# A nanobody against ribosomal protein bS6, one mutation at a time

The target, small ribosomal subunit protein bS6 from Verrucomicrobiota (possibly a single domain of it): MKTRNYSATIVIDPSGSEGSSNEMIPKLTEAIAQSDGEVNKVVELGQHDFAYPIKKNFTKGTYLQFEITGSPDTPGKIKEKLRLEKKVDRILIECSN

The starting nanobody: QVQLVESGGGLVQPGGSLRLSCAASGFTFSTYVMSWVRQAPGEGFEWVSSIYKNVVISDGDSAKGRFTTSRDDAKNTLYLQMSNLQPEDTGVYYCATGFGAKSPGGAGSWGQGTQVTVSS

The predicted pose of the binder on its target:
């Protein structure tokens, strides 16, 4: 069984009642766990402007970085698991080996 | 080198309370997801809870609200406050880094465990 180390940067919409890091980190951590990933570490990178606003009325996002151990399939599973999550604006996953 | 040392276990009567501690060193404790995991005699590992900073990510159904997980990042210490303990809570309690689907605590570091025994 091959394992890989990943760094997943997930950008969330900070607006509204459900957009706080305190509410989103548990949701994202559980989603990653359900995607055959192990979340070891979370880094809160803060709020930054988007170069490309995708969603209307949102020019900034809160950047969260998850350090993950998983399988070669884990990135695809994470993206699929989070596809319909309205507060997730972008997901960038890099192999950090 | 990552080190996790659990303490605070012991023998207690049903309905009693214990507070477990896990002293951590060798890594930046405050940025890690930390978990409590237990193993009853002859059983597999059972995830108890996971916490990031002061936010409990999830806790297990087995505790039914009787356990409270917390941490003190200034002291690099993870805590589990157990109340109304029952015989089925008997087991070895481990502190671990990480939270994953395949095993509680995943491939992260684990402590040696502390024994909790609940008996009349």

The site combined a helical surface, including the target's Asn22, Ile25, Pro26, Thr29, Glu30 and Ala33, with a neighboring stretch of strand that included Glu38 through Val42 and Glu44. All three of the nanobody's binding loops, CDR1, CDR2 and CDR3, reached it. Residues are numbered sequentially along each chain, without an antibody numbering scheme.

Every structure and every verdict on binding here came from computation, not from experiment. In each trial, a script made a mutation in the best design so far, called the template, and the variant was compared with that template.

## Contacts from the three loops

Trial 1 was Y52K. The nanobody's Tyr52, in CDR2, lay against the target's Ile25 and Val42 and hydrogen-bonded to the Val42 backbone. The variant was a poorer predicted binder. It had no reliable pose, so its contacts could not be read, but a flexible, charged lysine probably made a weak substitute for a ring on this nonpolar patch.

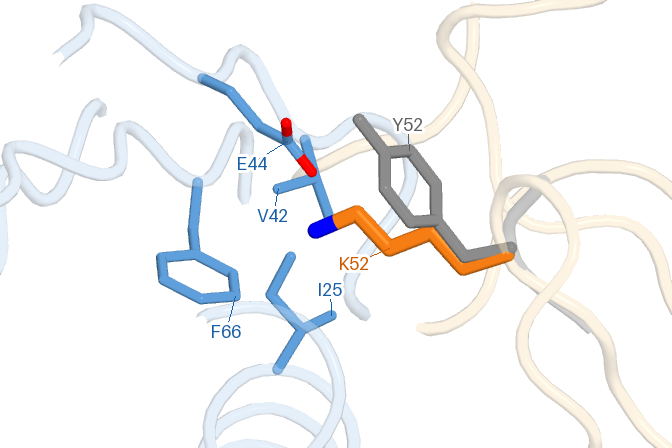
Y52K laid onto the template's pose near the target's Ile25, Val42 and Glu44, with the old side chain in gray, the new one in orange and target residues in blue. Throughout, dashed lines are the polar contacts of just the one model drawn; some don't hold up in repeat predictions, and the text doesn't count them.

Trial 2, T31V, moved to CDR1, where Thr31 rested on the target's Lys41 and made a backbone-to-backbone hydrogen bond with Val42. This mutation gave a poorer predicted binder, again without a dependable pose. Valine has nearly the shape of threonine but lacks its hydroxyl, so that polar group may have mattered.

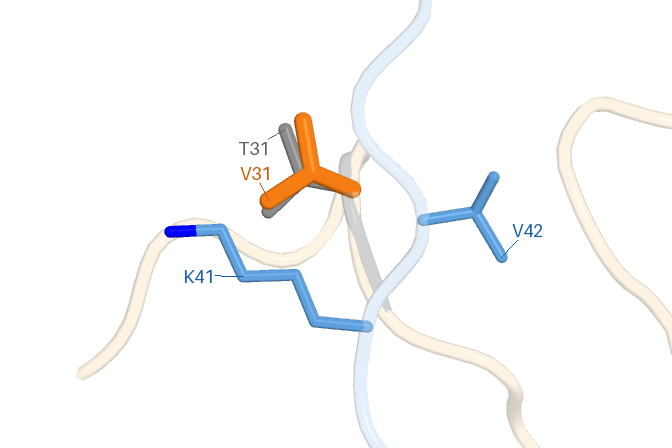
T31V laid onto the template's pose, with the target's Lys41 and Val42.

In trial 3, A101V enlarged a CDR3 alanine that touched the target's Ala33. The result was a poorer predicted binder that could not be placed with confidence. There may have been too little room for a branched side chain so close to the helix.

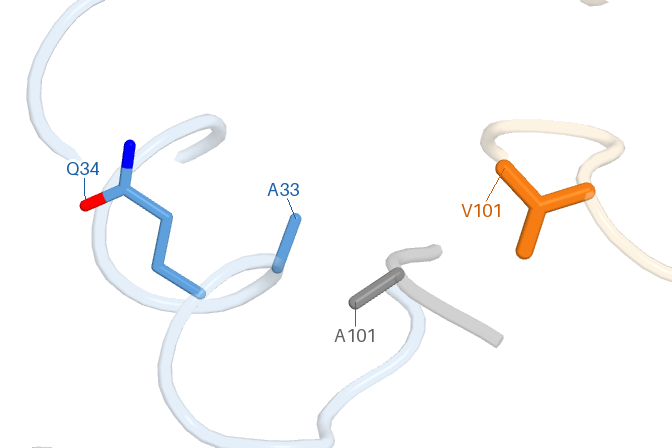
A101V laid onto the template's pose beside the target's Ala33 and Gln34.

## Around the target's strand

Trial 4 was V33I. The nanobody's Val33, in CDR1, leaned on the target's Asn40 and shared a backbone hydrogen bond with it. The isoleucine variant was a better predicted binder and became the template. Ile33 kept the backbone bond, while its side chain now packed against the target's Val39 and Val42. One extra carbon apparently let it reach nonpolar partners without disturbing the pairing of the backbones.

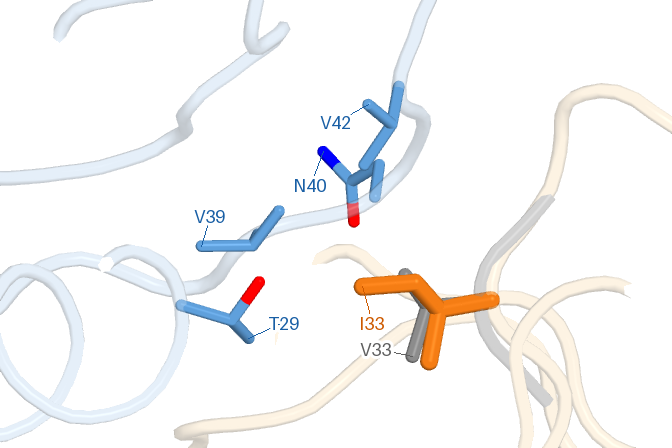
V33I among the target's Thr29, Val39, Asn40 and Val42.

Trial 5 made K102M in CDR3. Lys102 had formed a salt bridge with the target's Asp36 in the starting design, but had no lasting contact in the current template. The variant was about as good a predicted binder, and the template stayed. Met102 found no steady partner either. The nanobody was modelled in a different pose, a shift that the contacts at this position did not explain.

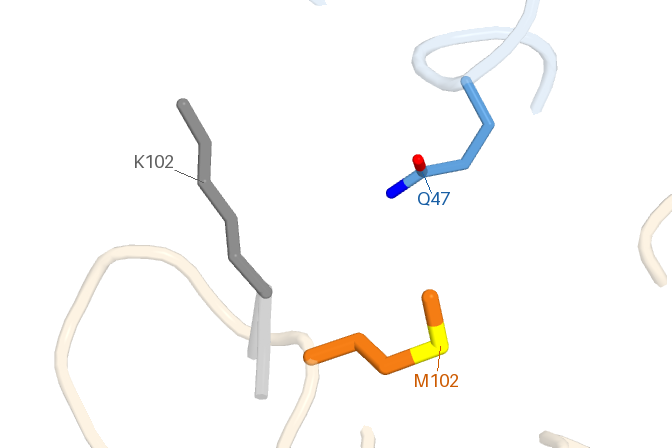
K102M near the target's Gln47, with the template laid onto the variant's pose.

Trial 6, I33D, replaced the isoleucine that packed on the target's Val39 and Val42 and bonded through its backbone to Asn40. This was a far poorer predicted binder, and no trustworthy pose emerged. Burying a carboxylate costs it its surrounding water, and valine side chains offer nothing in return. That would fit the gain from isoleucine at the same position.

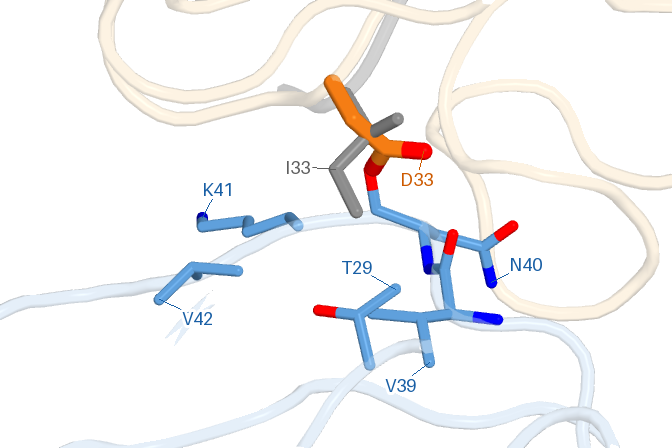
I33D laid onto the template's pose, with the target's Thr29 and Val39 through Val42.

In trial 7, G98E added a side chain to a CDR3 glycine that only grazed the target's Val39 and Asn40. The variant proved a much poorer predicted binder, with an uncertain pose. Glutamate may have crowded the strand, brought negative charge too near the target's Glu38, or denied the loop a bend that glycine allowed. A single substitution could not separate these possibilities.

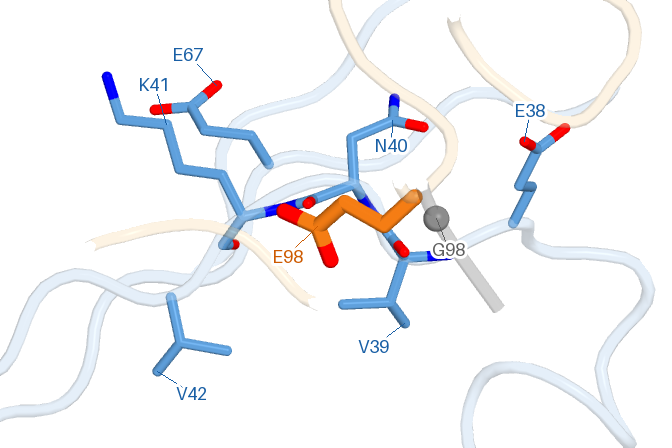
G98E laid onto the template's pose beside the target's Glu38 through Val42 and Glu67.

Trial 8 returned to CDR1 with T31N, at the threonine that touched the target's Lys41 and paired with the Val42 backbone. The outcome was a poorer predicted binder. Asn31 kept both interactions, but elsewhere the nanobody's Tyr52 lost a hydrogen bond it had made to the target's Glu44 in the template. Since valine had matched threonine's shape and asparagine its polarity, the position may have needed both, although the local contacts did not show why.

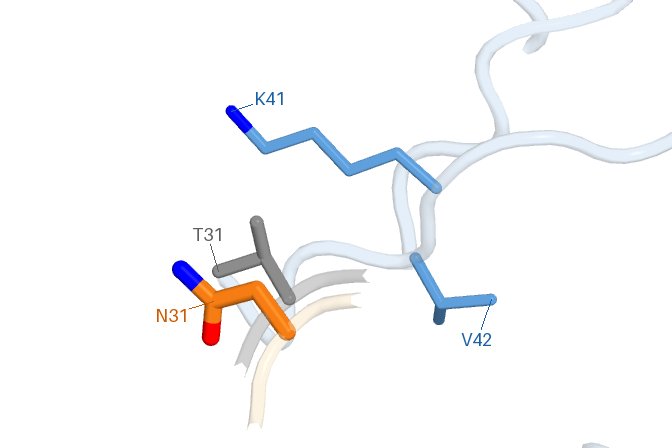
T31N with the target's Lys41 and Val42.

## CDR2, between helix and strand

Trial 9 was Y52L. In this template, Tyr52 packed on the target's Ile25 and Val42 and hydrogen-bonded to both the Val42 backbone and Glu44. Leucine made the nanobody a far poorer predicted binder, with no convincing pose. It preserved nonpolar character but had neither the flat ring nor the hydroxyl, suggesting that hydrophobicity alone was insufficient.

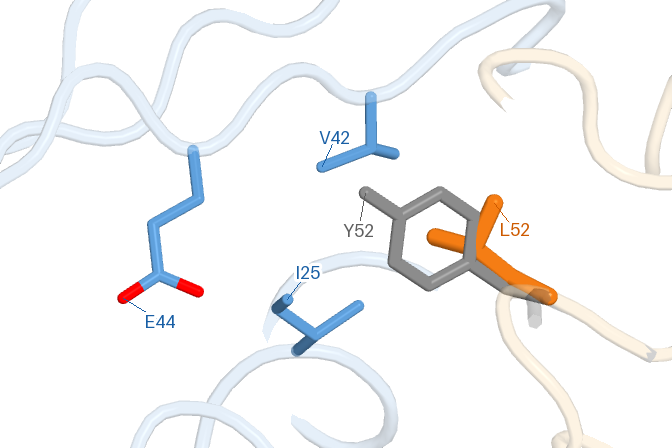
Y52L with the target's Ile25, Val42 and Glu44.

Trial 10, Y52Q, exchanged the same tyrosine, with its packing and hydrogen bonds, for an amide. This too was a much poorer predicted binder that lacked a reliable pose. Glutamine can donate hydrogen bonds, but it probably could not cover the target's Ile25 and Val42 as a ring did.

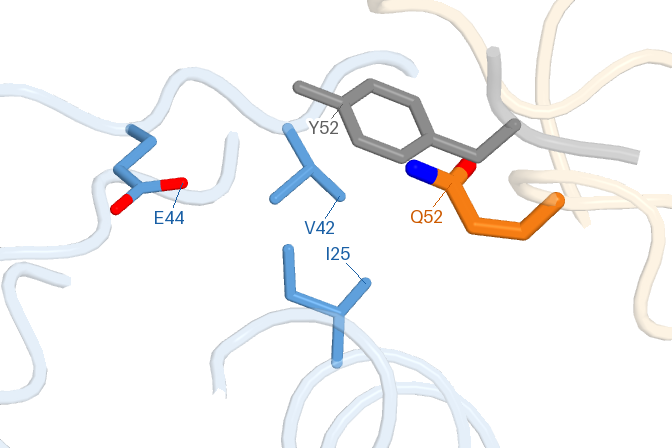
Y52Q beside the target's Ile25, Val42 and Glu44.

In trial 11, Y52D put an acid in place of Tyr52. A far poorer predicted binder resulted, and its position on the target was unresolved. Aspartate is short and cannot normally donate a side-chain hydrogen bond, and its charge may also have been repelled by the target's Glu44.

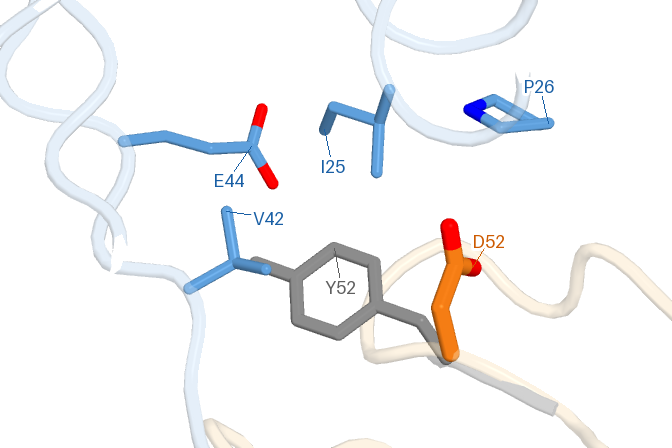
Y52D laid onto the template's pose, near the target's Ile25, Pro26, Val42 and Glu44.

Trial 12 tried Y52I at that same contact. The variant was a far poorer predicted binder and gave no dependable pose. With basic, acidic, amide and aliphatic replacements all losing ground, the likeliest reading was that tyrosine did two jobs together: its ring covered nonpolar surface and held a hydroxyl within reach of polar partners. No other aromatic residue was tried, so the shares of ring and hydroxyl remained unknown.

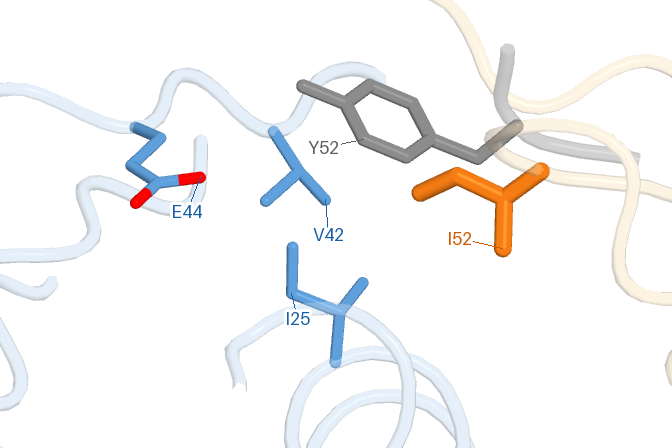
Y52I with the target's Ile25, Val42 and Glu44.

## The helix face and the rim of the site

Trial 13 was F99Y. Phe99, in CDR3, lay across the target's Thr29, Glu30 and Ala33, with its backbone hydrogen-bonded to that of Val39. The variant was a better predicted binder and took over as the template. Tyr99 retained all of those contacts and added a hydrogen bond to Glu30. The ring seems to have been well placed already, so that a hydroxyl could reach the glutamate at no cost to packing.

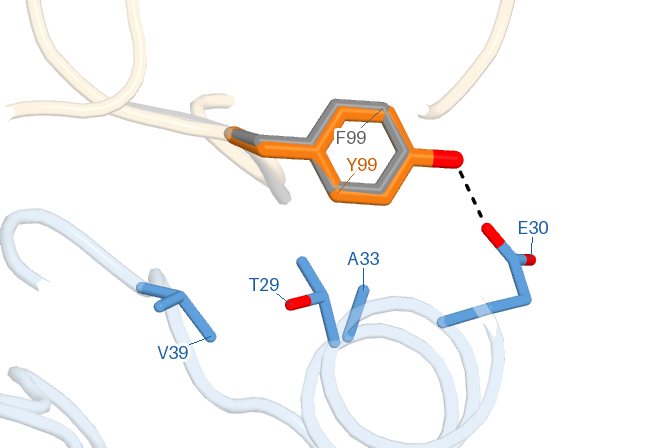
F99Y with the target's Thr29, Glu30, Ala33 and Val39.

Trial 14, T97N, altered a CDR3 threonine that just brushed the target's Glu38 and Asn40. It was neither a better nor a poorer predicted binder to any clear degree, and was not carried forward. Asn97 made a hydrogen bond involving backbone with Asn40, which apparently added little overall.

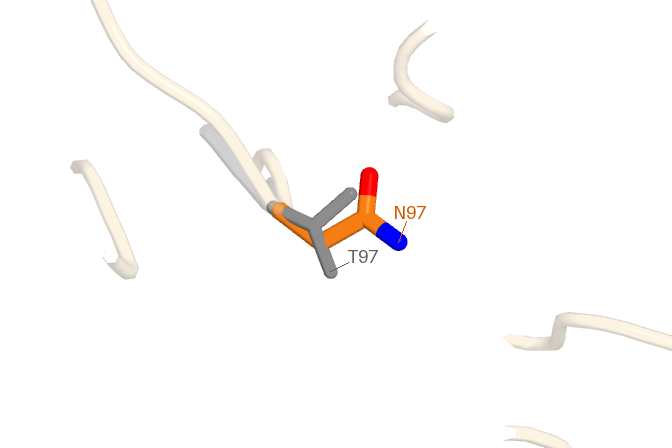
T97N, with no target residue close enough to be drawn.

Trial 15 made V56Y in CDR2, where Val56 had no consistent contact with the target. This gave a better predicted binder, which became the template. Tyr56 itself only skimmed the target's Pro26, but the neighboring Ile57 of the nanobody gained packing against the target's Ile25. The benefit may therefore have been indirect, with the larger residue settling the loop against the helix.

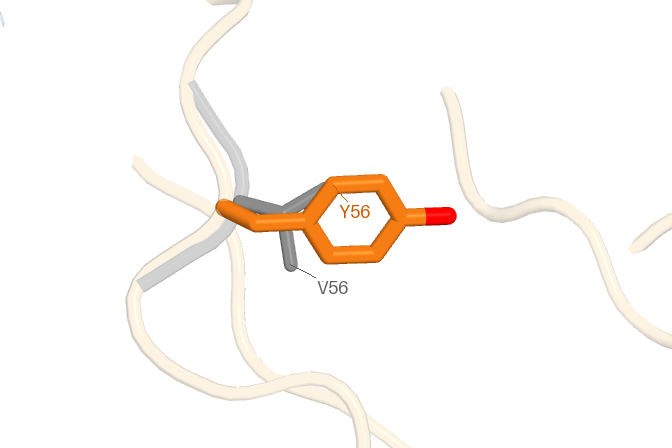
V56Y, with no target residue near enough to appear.

In trial 16, K53S removed a CDR2 lysine that formed a salt bridge with the target's Glu44. The variant was a poorer predicted binder. Ser53 had no steady contact, presumably because a short, neutral side chain could neither reach the glutamate nor complement its charge.

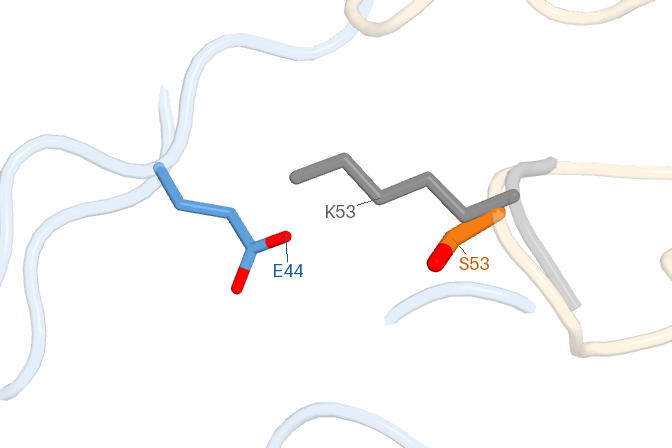
K53S and the target's Glu44.

Trial 17, Y99F, took the hydroxyl off Tyr99, which packed on the target's Thr29, Glu30 and Ala33 and hydrogen-bonded to Glu30 and the Val39 backbone. The reversion was a poorer predicted binder. The nanobody adopted a different pose, with Phe99 against the target's Ser21 and Glu44 and a backbone hydrogen bond to Asn22. Together with trial 13, this suggested that the bond to Glu30 helped hold CDR3 in place, though phenylalanine had occupied the original spot in earlier templates.

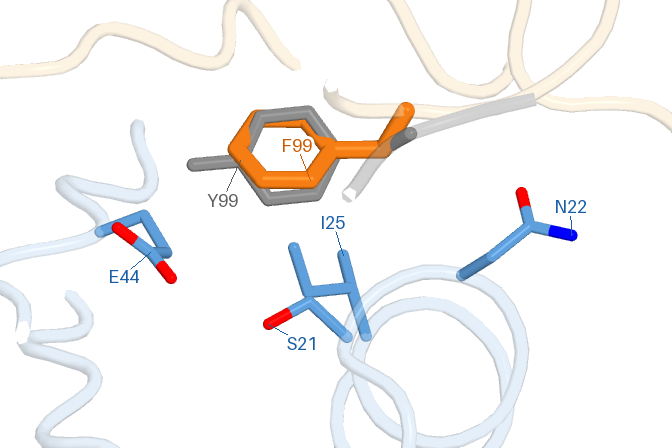
Y99F near the target's Ser21, Asn22, Ile25 and Glu44, with the template laid onto the variant's pose.

Trial 18 was S103R, at a CDR3 serine with no lasting target contact. The variant was an essentially equal predicted binder, so the template was kept. Arg103 also went without a steady partner, and although the nanobody's Gly108 gained a backbone hydrogen bond to the target's Glu38, it brought no clear advantage.

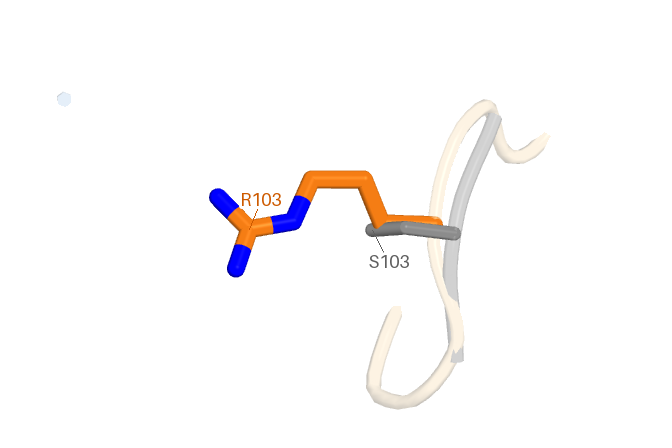
S103R, with no target residue within drawing range.

## What this surface of bS6 wants

The best design overall carried V33I/V56Y/F99Y: QVQLVESGGGLVQPGGSLRLSCAASGFTFSTYIMSWVRQAPGEGFEWVSSIYKNVYISDGDSAKGRFTTSRDDAKNTLYLQMSNLQPEDTGVYYCATGYGAKSPGGAGSWGQGTQVTVSS

It was a far better predicted binder than the starting nanobody, although confidence in its modelled interface was only moderate.

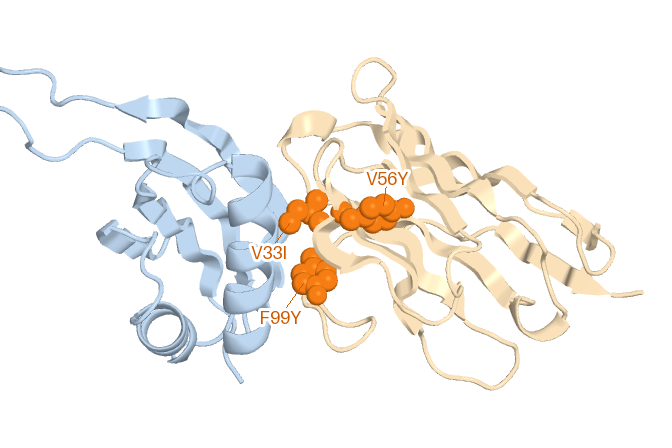
The whole final complex, with the target in pale blue, the nanobody in pale orange and the side chains that differ from the start as orange spheres.

Along the target's strand, the predictions favored backbone hydrogen bonds from nanobody positions 31, 33 and 99 to Val42, Asn40 and Val39, respectively. Threonine was the best residue tried at 31. Position 33 called for a nonpolar side chain, with isoleucine long enough to reach the target's Val39 and Val42.

The predictions also favored tyrosines where nonpolar surface bordered an acid: the nanobody's Tyr52 over Ile25 and Val42 beside Glu44, and its Tyr99 over Thr29 and Ala33 beside Glu30. Lysine at 53 supplied a positive charge for the target's Glu44. The nanobody's Val55 and Ile57 covered the helix around Pro26, perhaps aided by tyrosine at 56.

The changes to avoid, by these predictions, were nonaromatic replacements at 52, acids at 33 or 98, valine in place of the small Ala101, and loss of the Lys53 charge or the Tyr99 hydroxyl. The substitutions tried at the peripheral positions 97, 102 and 103 made little difference to predicted binding.